Side-chain swaps in a nanobody designed against protocadherin-1

The target is a cadherin domain of human protocadherin-1: ERPSYEAELSENSPIGHSVIQVKANDSDQGANAEIEYTFHQAPEVVRRLLRLDRNTGLITVQGPVDREDLSTLRFSVLAKDRGTNPKSARAQVVVTVKDMNDNAPTI

The starting nanobody, numbered sequentially like the target, is: QVQLQESGGGLVQPGGSLRLSCAASGSISSIYEMGWYRQAPGKQRELVAAIFRRGRTYYADSVKGRFTISRDNAKNTVYLQMNSLKPEDTAVYYCTALDLLRDRSYWGQGTQVTVSS

All structures and effects on binding described here are computed, and none has been tested by experiment.

The first trial swaps L100Y in the binder's CDR3, and predicted binding is essentially unchanged. Leucine rests against target V45, while the larger tyrosine also reaches target D69 and L70. The wider contact brings no evident benefit, so the starting design remains the parent, the best design so far.

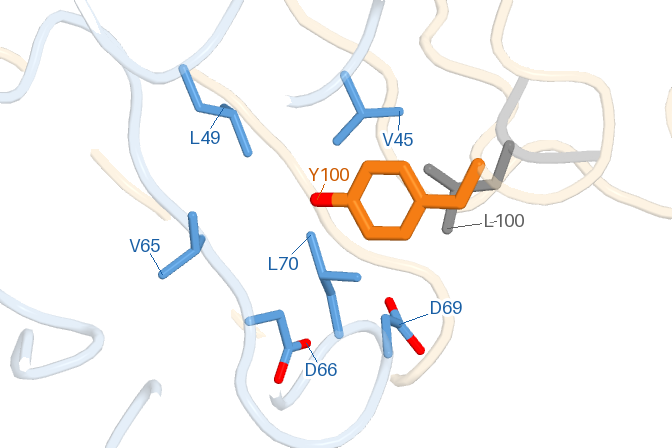
Binder L100Y near target V45, D69 and L70, with the old side chain gray, the new one orange and target residues blue. Each close-up shows one of several predicted models, with close polar atoms joined by dashes; the text counts only contacts that most of the models share.

Trial 2 combines T96K and L98V in CDR3, and the predicted effect is strongly negative. In the parent, T96 hydrogen-bonds to target R48, and L98 lies against target V45 and R48. The variant has no reliable pose, but lysine may repel the arginine, and the shorter valine may cover this helix poorly. Neither swap is kept.

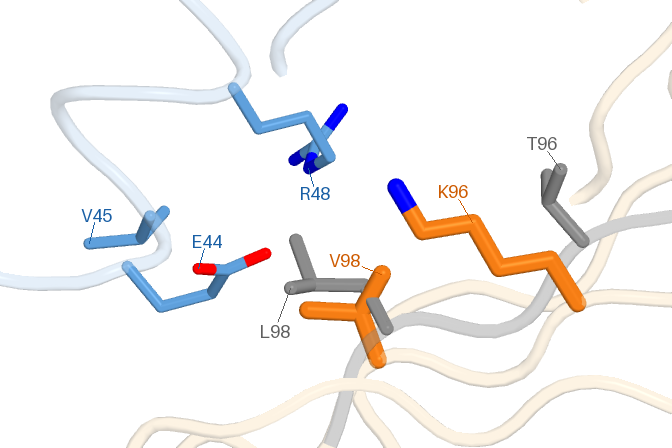
Binder T96K and L98V beside target E44, V45 and R48.

R53K and D103K, paired in trial 3, are predicted to diminish binding greatly. Binder R53 in CDR2 forms a salt bridge with target D69, while D103 in CDR3 sits against target P43 and E44 and hydrogen-bonds to the E44 backbone. Lysine preserves the charge at 53 but reverses it at 103, plausibly the greater disruption. No dependable pose is available to check this, and the parent stands.

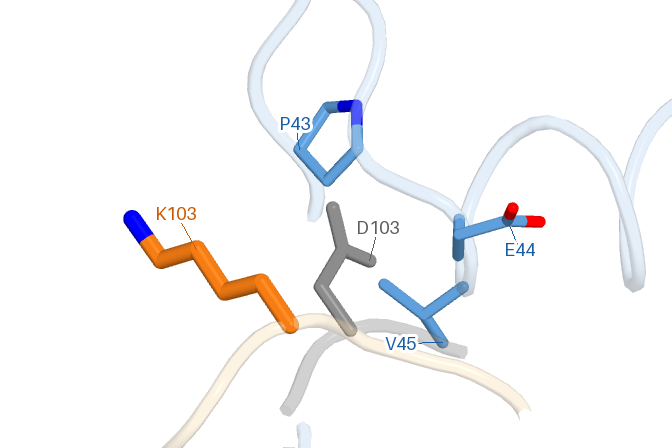
Binder D103K with target P43, E44 and V45.

With E33G and D103G in trial 4, predicted binding is sharply reduced. The glycines remove the side chains that form a salt bridge from CDR1 to target R48 and a hydrogen bond to the target's E44 backbone. They may also loosen the loops. The variant cannot be placed with confidence and is discarded.

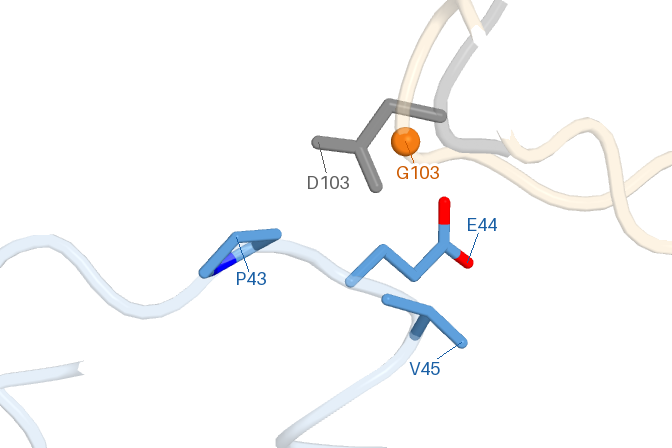
Binder D103G near target P43, E44 and V45.

Trial 5 introduces Y32W in CDR1 and R56Y in CDR2, with a negative predicted effect. Binder Y32 hydrogen-bonds to the backbone of target D66 and touches D69 and L70. Binder R56 pairs with target E11 and hydrogen-bonds to N12 and the V65 backbone. The new pose is uncertain, but tryptophan lacks the hydroxyl and tyrosine lacks the charge that these interactions probably use. The parent is retained.

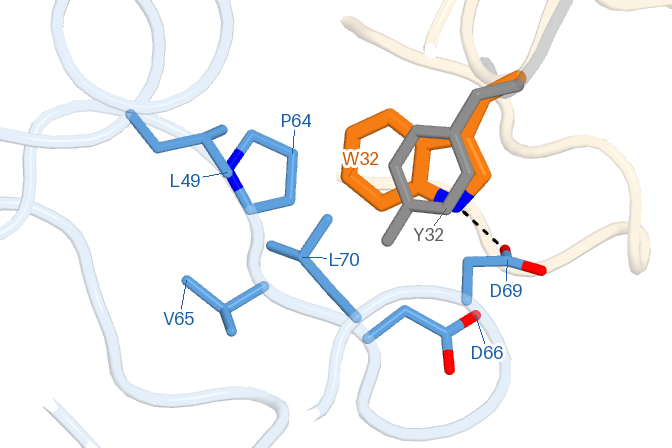
Binder Y32W among target residues including D66, D69 and L70.

After R54K in CDR2 and S105L in CDR3, the swaps of trial 6, predicted binding is about the same. Lysine keeps the salt bridge to target E68, suggesting that either positive side chain serves. Leucine gives up serine's hydrogen bond to target E44 and only grazes the helix. Target R48 trades its hydrogen bond with binder T96 for one with framework Y37, and the parent stays.

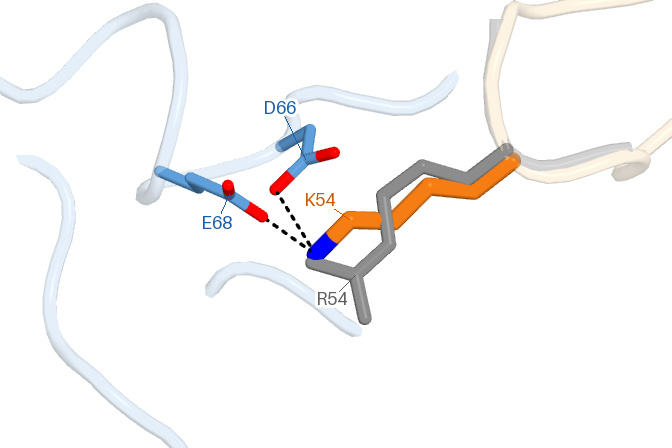
Binder R54K near target D66 and E68, with the old binder superimposed on the new pose.

Trial 7 tests D103T and S105G, which are predicted to diminish binding. Both original residues hydrogen-bond to target E44. Threonine is uncharged and branched, and glycine has no side chain, so CDR3 may lose its hold on the start of the helix. No trustworthy pose emerges, and the swaps are dropped.

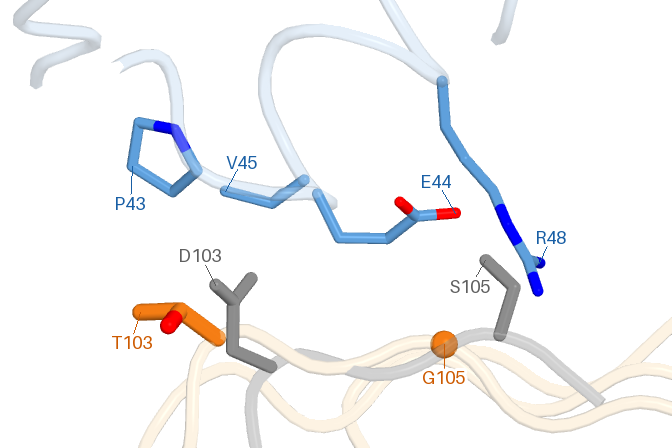
Binder D103T and S105G beside target P43, E44, V45 and R48.

For Y32N with D103Y in trial 8, the predicted effect is strongly negative. Asparagine may be too short to reach the target's D66 backbone and L70, while tyrosine may be too bulky beside target P43 and E44. These remain guesses without a credible pose, and the parent is unchanged.

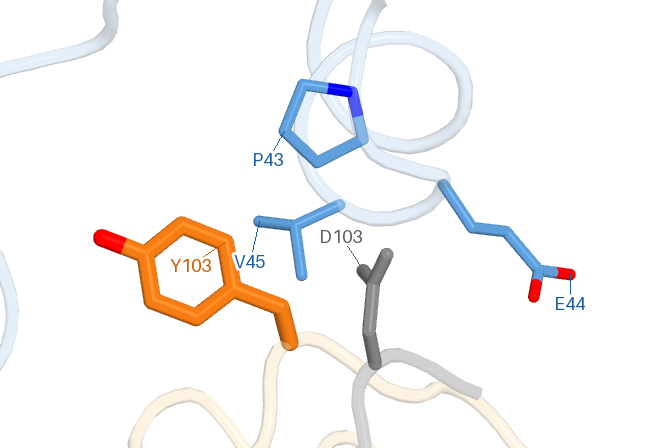
Binder D103Y with target P43, E44 and V45.

Trial 9 makes the CDR3 swaps L98F and D99S, and predicted binding is improved. Phenylalanine keeps leucine's contacts with target V45 and R48 and extends to E44, while position 99 has no persistent contact before or after. Binder D103 adds a hydrogen bond to the target's V45 backbone, although Y32 loses touch with target L70. Fuller coverage of the helix or less negative charge near an acidic surface could explain the gain. This variant becomes the parent.

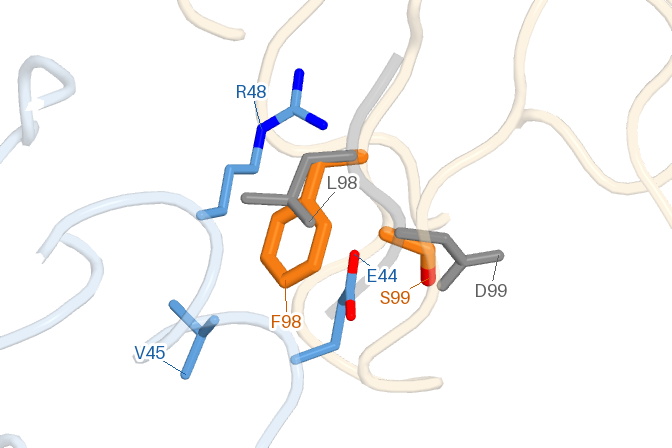
Binder L98F and D99S near target E44, V45 and R48.

Y58L in CDR2 and D103N, together in trial 10, are predicted to diminish binding severely. The ring of Y58 lies on target I15 and P64, a nonpolar patch that leucine may cover less well. Asparagine resembles aspartate in size but lacks its charge, which may suit the backbone NH groups of target E44 and V45. The pose is unresolved, and neither swap is adopted.

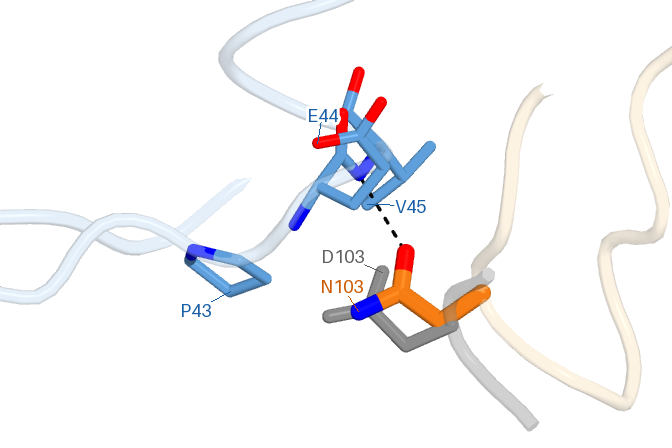
Binder D103N beside target P43, E44 and V45.

In trial 11, F52K in CDR2 and L100I have a negative predicted effect. Phenylalanine covers target P64, V65 and D66, whereas lysine keeps only the D66 contact and forms a salt bridge with D69. Isoleucine loses leucine's contacts with target V45 and L70 and merely brushes D69. Binder Y32 also loses its hydrogen bond to the target's D66 backbone. New charge pairing apparently fails to offset these losses, so the parent stands.

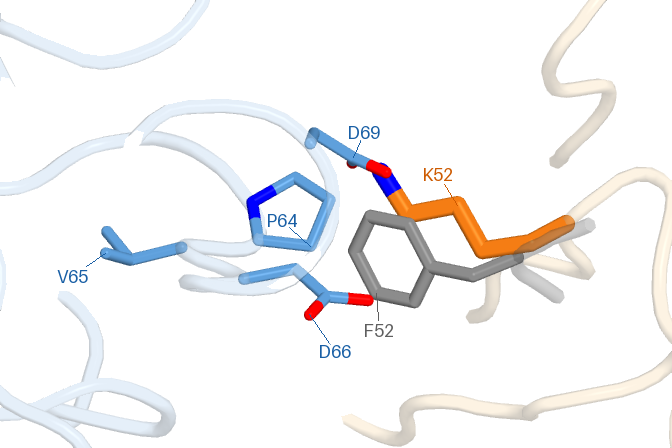
Binder F52K with target P64, V65, D66 and D69.

Trial 12 pairs E33Y with S105A and is predicted to boost binding. Tyrosine gives up the salt bridge to target R48 and settles on P64. Alanine drops the hydrogen bonds that serine makes in this parent to target E44 and R48. Binder A50 now meets target P64, framework L47 reaches I15, and Y32 regains L70. More nonpolar packing seems to outweigh the lost polar bonds, though neither swap is tested alone. Both pass into the new parent.

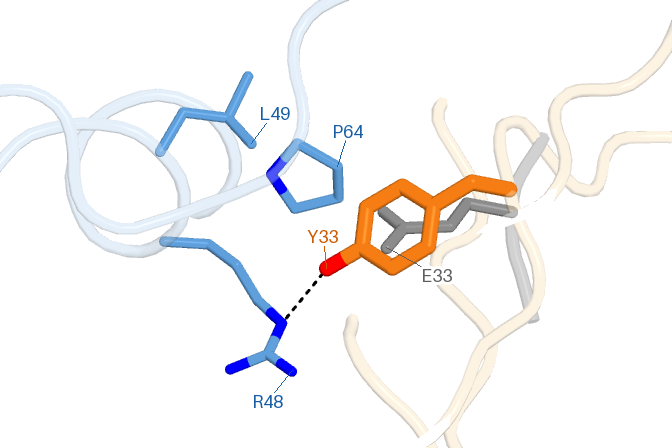
Binder E33Y near target R48, L49 and P64.

Trial 13 restores leucine with F98L, leaving predicted binding effectively unchanged. Leucine touches target V45, R48 and L49, where phenylalanine touches E44, V45 and R48. Either hydrophobic residue appears adequate in this background, which cautions against crediting the gain in trial 9 to phenylalanine alone. The parent keeps F98.

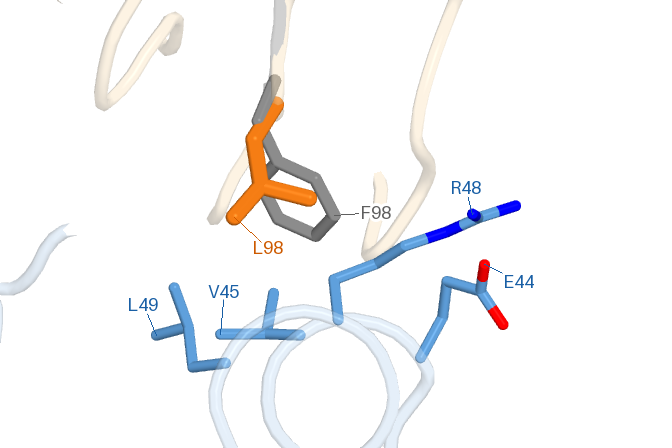
Binder F98L against target E44, V45, R48 and L49.

The predicted effect of I31F, the CDR1 swap in trial 14, is positive. Neither isoleucine nor phenylalanine makes lasting contact with the target, so the contacts do not explain the result. An influence on loop shape is possible. The variant takes over as parent.

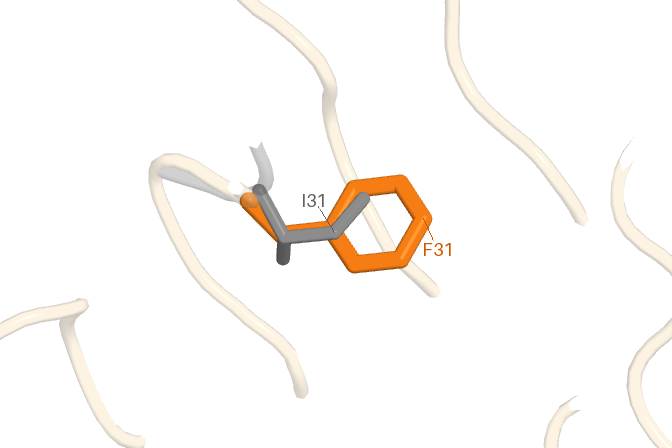
Binder I31F, with no target residue close enough to be drawn.

With F52T and F98H in trial 15, predicted binding is greatly reduced. Threonine gains a hydrogen bond to target D66 but loses V65, and histidine stays on target E44 and V45 but loses R48. Binder L47 also leaves target P64, and R56 loses a salt bridge that it makes in the parent with target D66. Smaller, more polar residues probably cover these surfaces less well, and both are rejected.

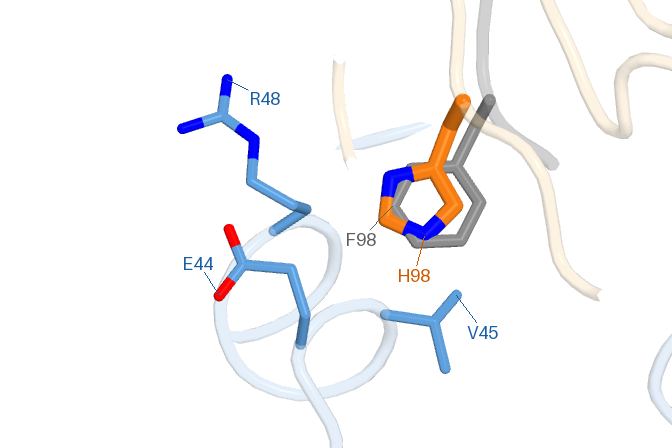
Binder F98H beside target E44, V45 and R48.

Trial 16 brings together Y32D and F52L, and the predicted effect is strongly negative. Both aromatic rings normally lie along the target loop around D66. Aspartate would put negative charge near target D66 and D69, and leucine offers less flat surface to P64 and V65. No convincing pose supports either explanation, and the parent is kept.

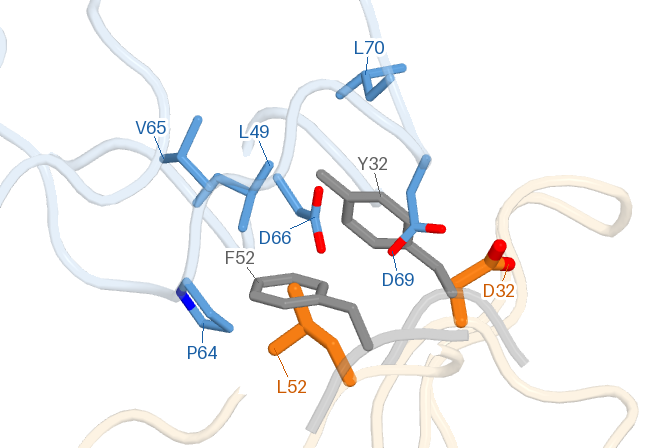
Binder Y32D and F52L near target P64, V65, D66, D69 and L70.

R56K and D103K, in trial 17, are predicted to diminish binding substantially. Binder R56 bridges target E11 and D66 while hydrogen-bonding to the V65 backbone, an arrangement that lysine's single amino group may not sustain. Lysine at 103 would be unable to accept hydrogen bonds from the target's E44 and V45 backbone. The pose is again unreliable, and the parent stays.

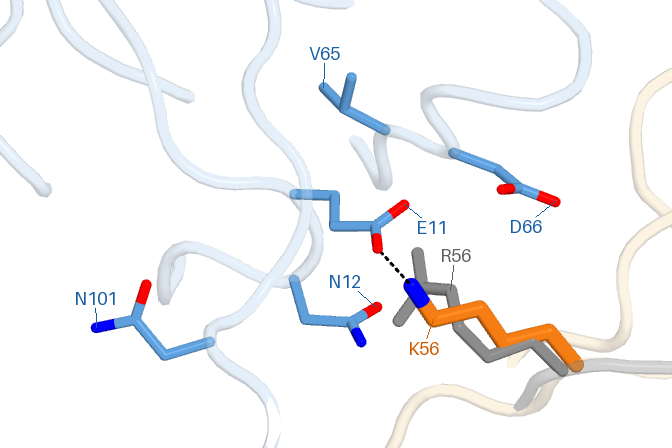
Binder R56K near target E11, N12, V65 and D66.

The best design overall comes from trial 14 and carries I31F, E33Y, L98F, D99S and S105A. Its predicted binding is much improved over the start, with moderate confidence in the modeled interface.

Its sequence is: QVQLQESGGGLVQPGGSLRLSCAASGSISSFYYMGWYRQAPGKQRELVAAIFRRGRTYYADSVKGRFTISRDNAKNTVYLQMNSLKPEDTAVYYCTAFSLLRDRAYWGQGTQVTVSS

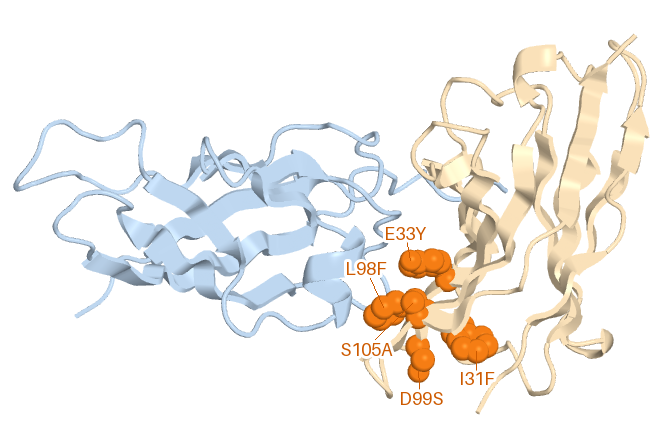
The final complex, with the target pale blue, the binder pale orange and side chains that differ from the start shown as orange spheres.

The predictions favor a binder that covers the target's nonpolar patches and meets its acidic loops with positive charge. Binder Y33, L47, A50, F52 and Y58 supply aromatic and aliphatic surface for the patch around target I15 and P64, while Y32 reaches the D66 backbone and L70. Near the target helix at V45, position 98 suits phenylalanine or leucine, and position 100 leucine or tyrosine. Binder R53, R54 and R56 pair with target D69, E68 and E11/D66, respectively, with lysine tolerated at 54. Aspartate is favored at 103, against the backbone of target E44 and V45, whereas the polar bonds from binder positions 33 and 105 appear dispensable.

The predictions argue against replacing binder D103, Y32, F52 or R56, and against trading hydrophobic coverage for an extra polar bond. Every variant altered at those positions has reduced predicted binding, although each carries a second swap, so their individual importance remains an inference.